The surface this nanobody covered on holo-[acyl-carrier-protein] synthase from Ignavibacteriota was largely helical, with a short stretch of strand and several loops at its edges. It mixed aromatic side chains with charges of both signs. All structures and binding outcomes described here were computed, and none was measured.

Target sequence: MVEGVGIDIIEVSRIQKSIEDYGELFKDKVFTREEKAYCSEKPFPYQHYAARFAAKEAFSKATGTGWNDTFSWQEVEVINEASGKPYLRLRGLALKNVGRKRVFLSLSHSGDYVAAVVVIEG

Starting nanobody: QVQLVESGGGVVQPGRSLRLSCAASGSNIPFLIMGWYRQAPGKQRELVASIIVFIGRTNYADSVKGRFTISRDNSKNTMYLQMNSLKPEDTAVYYCYAFDSTETAGGEVISYDYWGQGTQVTVSS

Residues are numbered sequentially along each chain, without an antibody numbering scheme. In the starting design, CDR1 lay against the target's Tyr22, Leu25, Lys29 and Trp67. CDR2 ran from the target's Asp8 and Arg14 across Phe26, Phe53 and Trp73, while CDR3 reached Lys29, Arg33, Ser72, Gln74, Glu75 and Arg91. Each round made one swap in the nanobody and was compared with the running best, initially this starting design.

The first swap, Phe99Tyr in CDR3, was predicted to be neutral. Phenylalanine had rested on the target's Ser72, whereas tyrosine only grazed Trp67, Asn68, Phe71 and Ser72. The binder's Tyr37 and Tyr97 picked up contacts with the target's Asn68, but its Glu103 stopped packing against Arg33. These shifts may have cancelled out, and the starting design stayed.

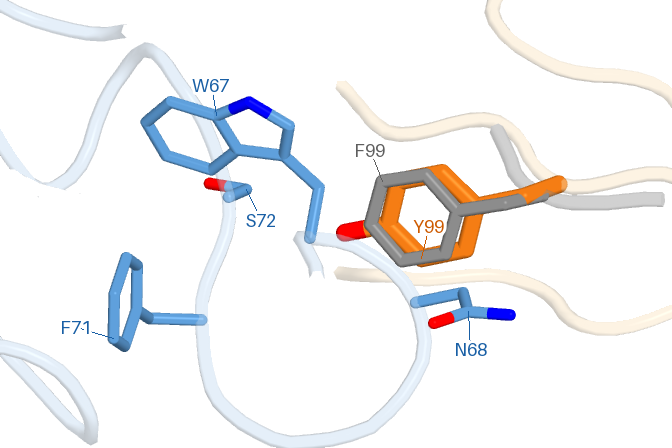
Phe99Tyr beside the target's Trp67, Asn68, Phe71 and Ser72, with the old side chain gray, the new one orange and target residues blue. These views use one predicted model apiece and draw its polar contacts as dashes; the text counts only contacts that most of the models share.

Ser111Asp, also in CDR3, brought a large predicted loss and was dropped. Serine had made only glancing contact with the target's Ser72. With aspartate, the complex could not be modelled reliably, so there were no new contacts to interpret. Repulsion from the target's nearby Glu75 was one possible cause.

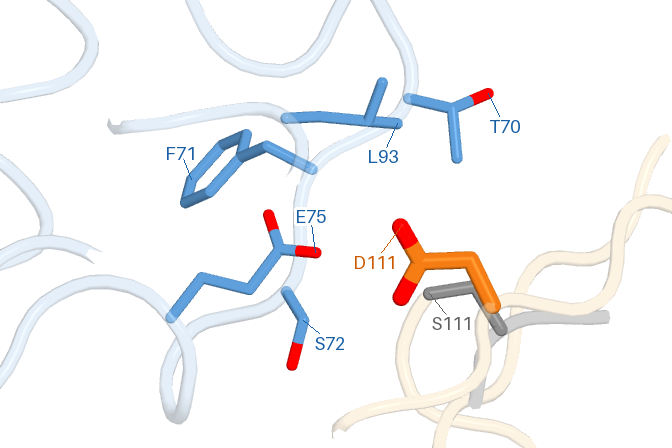
Ser111Asp with the target's Thr70, Phe71, Ser72, Glu75 and Leu93.

Predicted binding was essentially unchanged by Thr102Gln in CDR3. Both threonine and glutamine merely brushed the target's Gln74. The longer amide side chain apparently found no hydrogen-bond partner, and the swap was not kept.

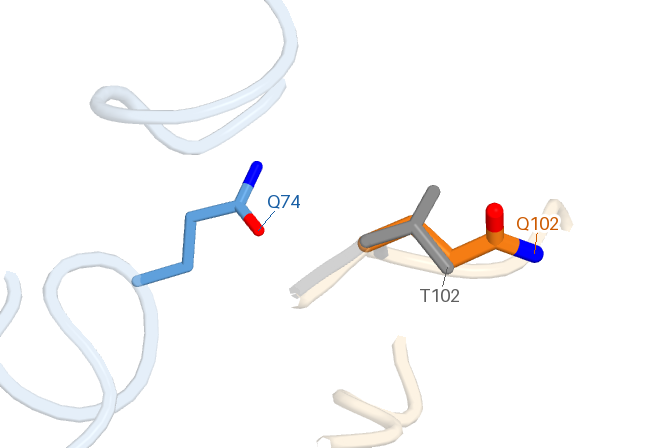
Thr102Gln next to the target's Gln74.

Asp100Thr, in the same loop, was computed to be unfavorable. Aspartate had lain against the target's Lys29 and formed a salt bridge with it, while the uncharged threonine hardly reached it. The binder's Pro30 and Ser101 made new contacts with that lysine, but these seemed a poor substitute for the charge pair. Asp100 stayed.

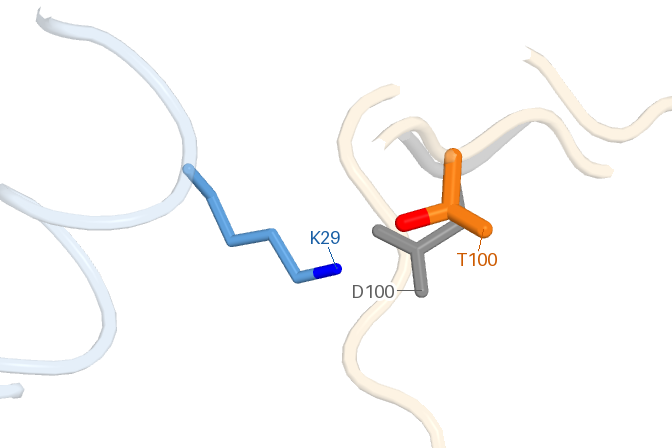
Asp100Thr next to the target's Lys29.

With Phe54Leu in CDR2, the nanobody was predicted to bind worse. The phenylalanine ring had nestled among the target's Tyr22, Leu25, Phe26 and Lys29. Leucine kept the backbone hydrogen bond to Ser18 and still met Tyr22 and Phe26, but lost Leu25 and Lys29. Greasiness alone was probably not enough to span this patch, and the ring was retained.

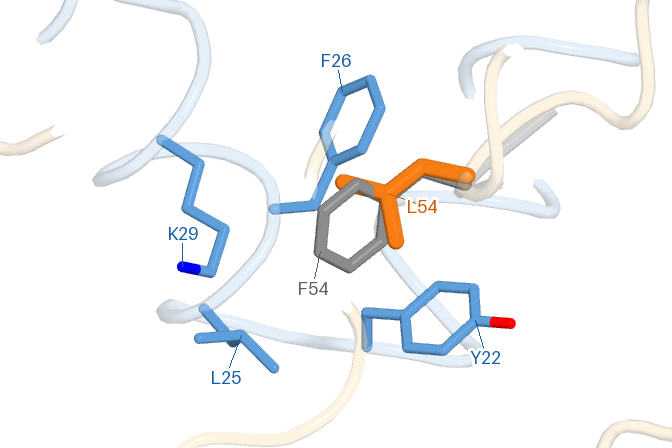
Phe54Leu among the target's Tyr22, Leu25, Phe26 and Lys29.

Arg57Tyr, further along CDR2, was predicted to be deleterious. Arginine had formed salt bridges with the target's Asp8 and Glu57 and a hydrogen bond to the backbone of Ile9, despite sitting near the positive Arg14 and Lys61. Tyrosine traded all this for packing against Ile10 and Arg14, and the binder's Ile55 gained contact with Phe26. Pairing with the acids evidently outweighed the nearby like charges, so arginine remained.

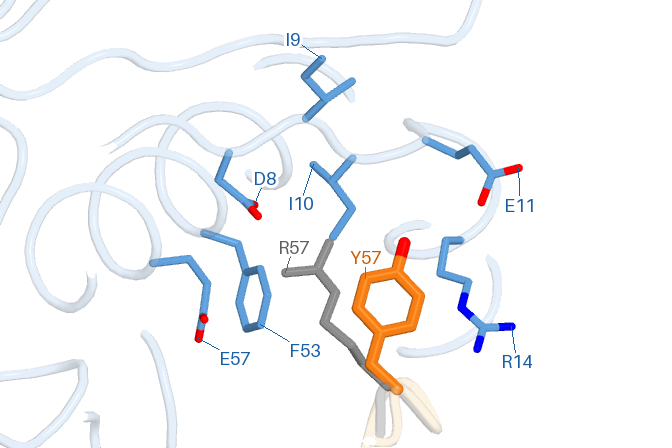
Arg57Tyr with the target's Asp8, Ile9, Ile10, Arg14 and Glu57.

Phe99His in CDR3 gave a predicted gain and became the running best. Histidine rested on the target's Ser72 as phenylalanine had, and the binder's Ser101 gained a hydrogen bond to Gln74. Since the bulkier tyrosine had been neutral here, a smaller polar ring may have suited this polar stretch and let the loop settle.

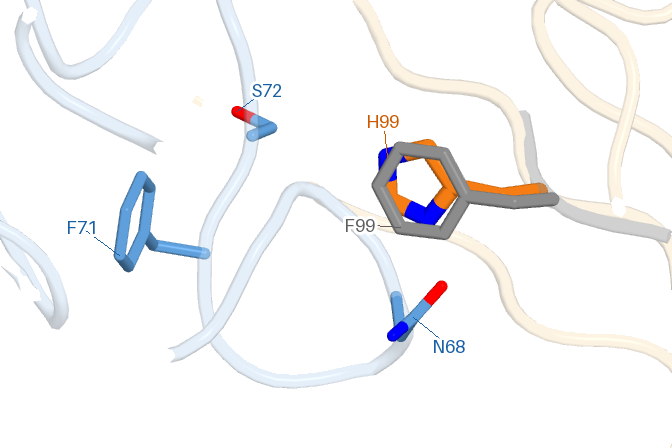
Phe99His near the target's Asn68, Phe71 and Ser72.

Ile55Val in CDR2, made on the His99 design, was computed to be favorable and was carried forward. Valine preserved the backbone hydrogen bond to the target's Arg14 and the contact with Phe53, and it also packed against Arg14. The binder's Ser101 and Glu103 added contacts with Gln74, although its Phe54 slipped off Leu25. Losing a methyl group perhaps allowed the nanobody to seat more closely.

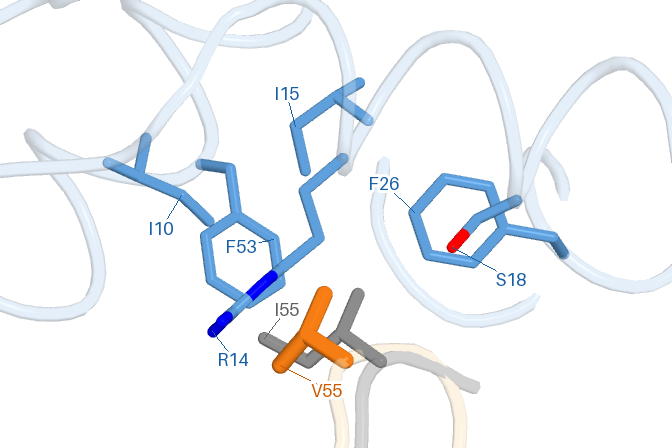
Ile55Val among the target's Ile10, Arg14, Ile15, Ser18, Phe26 and Phe53.

The design carrying Ser101Thr in CDR3 was predicted to bind far worse and was discarded. Serine had hydrogen-bonded to the target's Gln74 through both backbone and side chain. Threonine kept the side-chain bond and reached Ser72 and the backbone of Lys29, but the backbone bond to Gln74 disappeared, as did the packing of the binder's Glu103 against that residue. The added branch may have displaced the loop, though the contacts did not fully explain so large a loss.

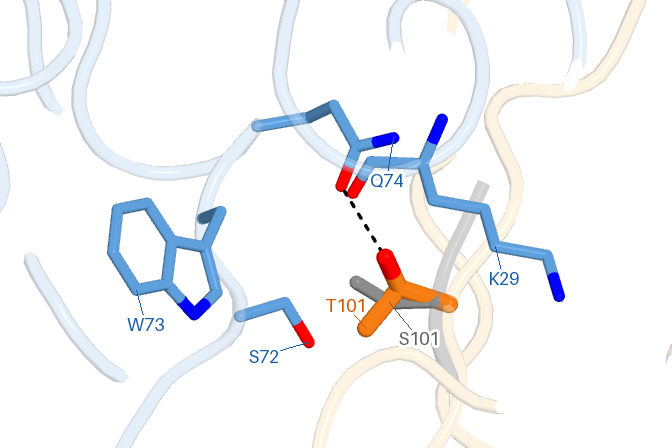
Ser101Thr with the target's Lys29, Ser72, Trp73 and Gln74.

Ile33Thr in CDR1 came out as a predicted loss. In the running best, isoleucine lightly touched the target's Trp67 and Trp73, and threonine brushed only Trp73. Despite small gains elsewhere, the binder's Asn28 lost a backbone hydrogen bond to Lys29 and its Pro30 left Tyr22. A nonpolar side chain beside the tryptophans probably helped position CDR1, and isoleucine was kept.

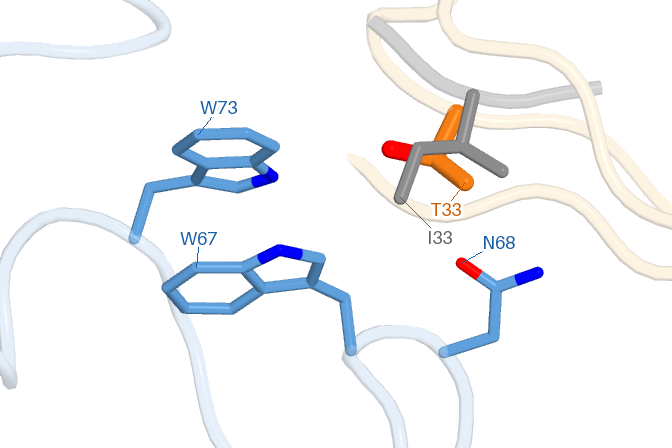
Ile33Thr near the target's Trp67, Asn68 and Trp73.

Phe54Thr in CDR2 was computed to be unfavorable. Threonine held the backbone bond to the target's Ser18 and the contacts with Tyr22 and Phe26, but fell short of Lys29, just as leucine had. New packing by the binder's Leu32 and Val55 did not compensate. Both swaps at this position suggested that the reach of the ring mattered, and Phe54 stayed.

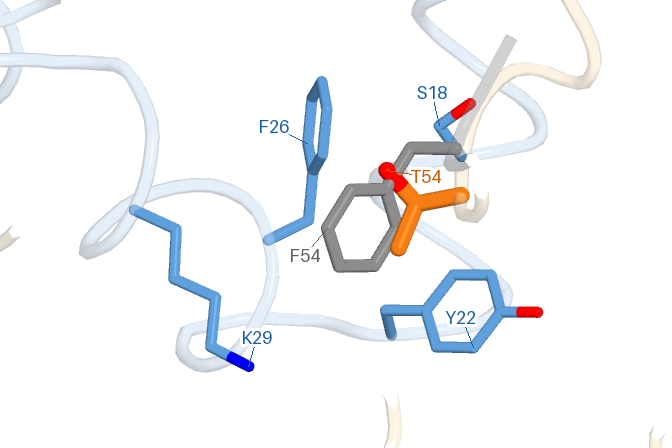
Phe54Thr with the target's Ser18, Tyr22, Phe26 and Lys29.

For Leu32Tyr in CDR1, the prediction was strongly deleterious. Tyrosine lay against the target's Lys29 and Trp73 like leucine, and even added a hydrogen bond to the Trp73 backbone. However, the binder's Pro30 lost its backbone bond to Lys29, and its Ser101 and Glu103 each lost a contact with Gln74. The larger ring may have wedged the loops away from the target, at a cost that new contacts by the binder's Phe54 and His99 could not repay. Leucine remained.

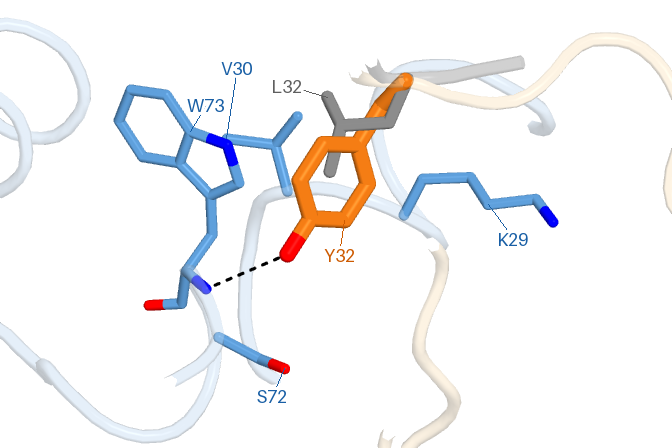
Leu32Tyr among the target's Lys29, Val30, Ser72 and Trp73.

Val109Pro in CDR3 was predicted to be beneficial, joining His99 and Val55 in the running best. Proline kept valine's contacts with the target's Gln74 and Glu75 and extended them to Arg91. The binder's Ser101 exchanged its hydrogen bonds to Gln74 for packing against Ser72 and a bond to the Trp73 backbone, while its Ile33 closed in on Trp73. Proline restricts the backbone, so it may have steadied this long loop in a well-fitting shape.

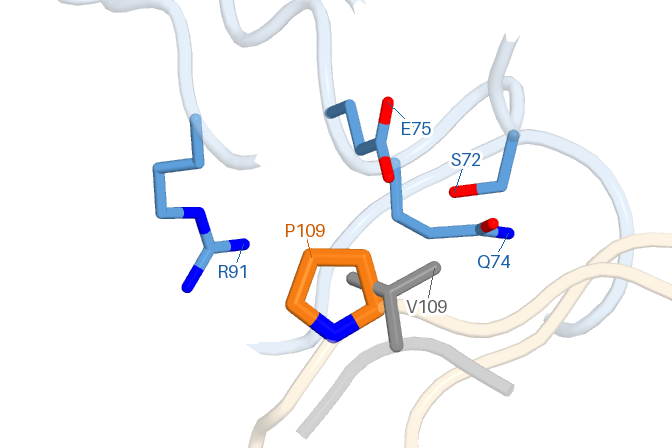
Val109Pro with the target's Ser72, Gln74, Glu75 and Arg91.

Thr104Asp in CDR3 made no real difference to predicted binding and was left out. Both residues hydrogen-bonded to the target's Arg33 through their backbone, and aspartate formed no salt bridge. That main-chain contact was presumably indifferent to the side chain.

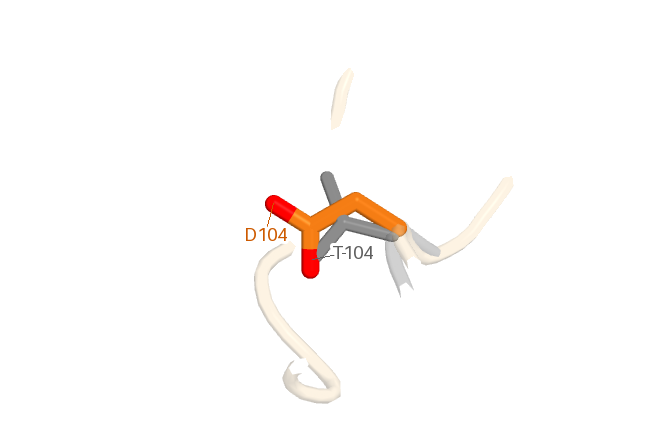
Thr104Asp, with no target residue close enough to be drawn.

Ser111Tyr in CDR3 was computed to be neutral. Serine by now sat against the target's Ser72, and tyrosine spread over Thr70 and Phe71 as well, without predicted benefit. With room for a ring here, the earlier loss with aspartate more likely reflected charge than size, although it arose in a different background. Serine was retained.

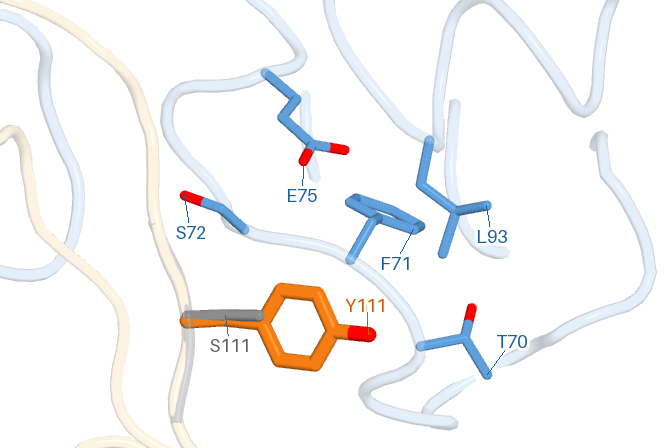
Ser111Tyr with the target's Thr70, Phe71, Ser72, Glu75 and Leu93.

Pro30Gln in CDR1 yielded neither a predicted gain nor a loss, and was not adopted. Glutamine kept proline's backbone hydrogen bond to the target's Lys29. The binder's Leu32, Val55 and Trp115 gained contacts with Val30, Phe26 and Asp69, respectively, while its Asn28 and Val55 lost backbone bonds to Lys29 and Arg14. The trade appeared to be even.

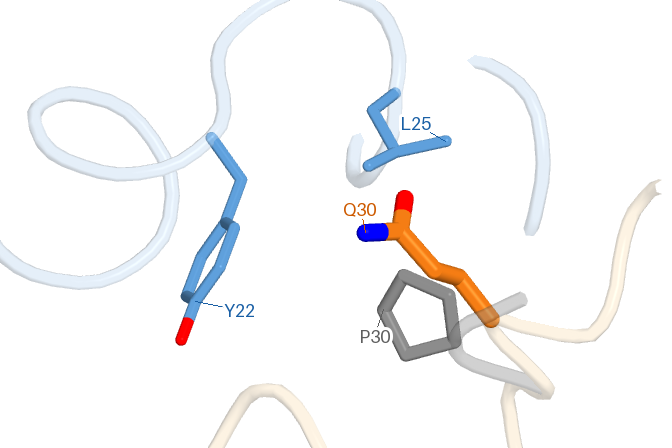
Pro30Gln near the target's Tyr22 and Leu25.

Tyr97Trp, at the base of CDR3, was predicted to bind about as well as the running best. Either ring leaned on the target's Asn68, and the larger indole found nothing further. Tyrosine stayed.

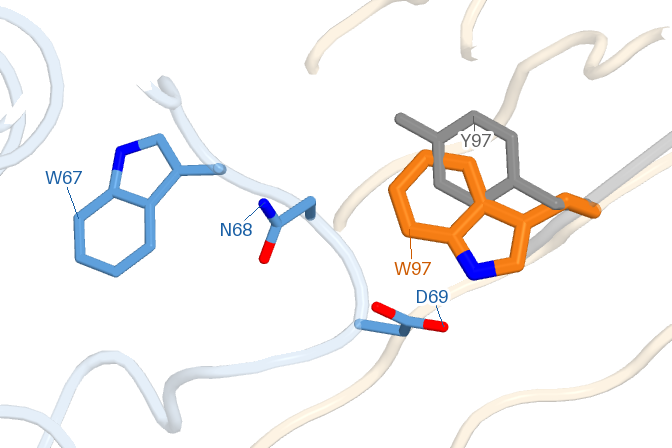
Tyr97Trp beside the target's Trp67, Asn68 and Asp69.

The best design overall carried Ile55Val/Phe99His/Val109Pro. It was predicted to bind far better than the starting nanobody, and its interface was modelled with confidence. In that model, the binder's His99 hydrogen-bonded to the backbone of the target's Trp67.

Final nanobody: QVQLVESGGGVVQPGRSLRLSCAASGSNIPFLIMGWYRQAPGKQRELVASIIVFVGRTNYADSVKGRFTISRDNSKNTMYLQMNSLKPEDTAVYYCYAHDSTETAGGEPISYDYWGQGTQVTVSS

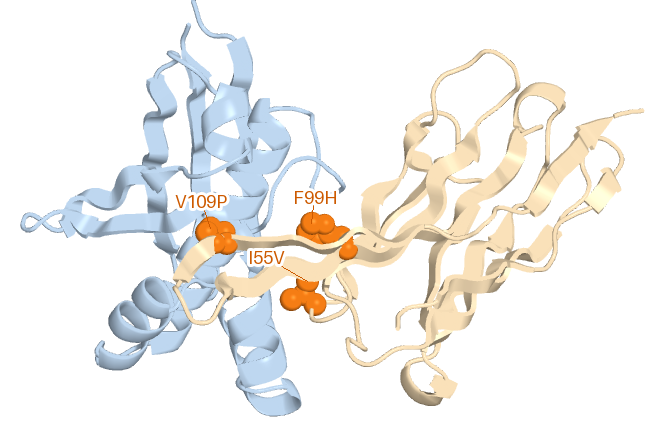
The whole final complex, with the target pale blue, the binder pale orange and the side chains that differ from the start as orange spheres.

For this target, the predictions favored a binder that paired its charges and fitted its aromatic patches closely. They supported Arg57 against the target's Asp8 and Glu57, Asp100 against Lys29, and an aromatic ring at position 54 spanning Tyr22, Phe26 and Lys29. The binder's Glu103 also formed salt bridges with Arg33 and Arg91, though it was never swapped. Beside the target's Trp73 and Trp67, the models preferred aliphatic Leu32 and Ile33, and near Arg14 and Phe53, the compact Val55. Along the target's stretch from Ser72 to Glu75, they favored a small polar ring at binder position 99, an unbranched serine at 101 and proline at 109.

The largest predicted penalties came from added bulk at binder positions 32 and 101 and a negative charge at 111. Removing the charge at 57 or 100, shrinking 54 or making 33 polar was also disfavored. The swaps tried at 30, 97, 102 and 104, like tyrosine at 99 or 111, were tolerated without predicted benefit. Extra contacts at a swapped residue did not by themselves improve predicted binding, and the favored swaps were modest changes that seemed to help the surrounding loops fit.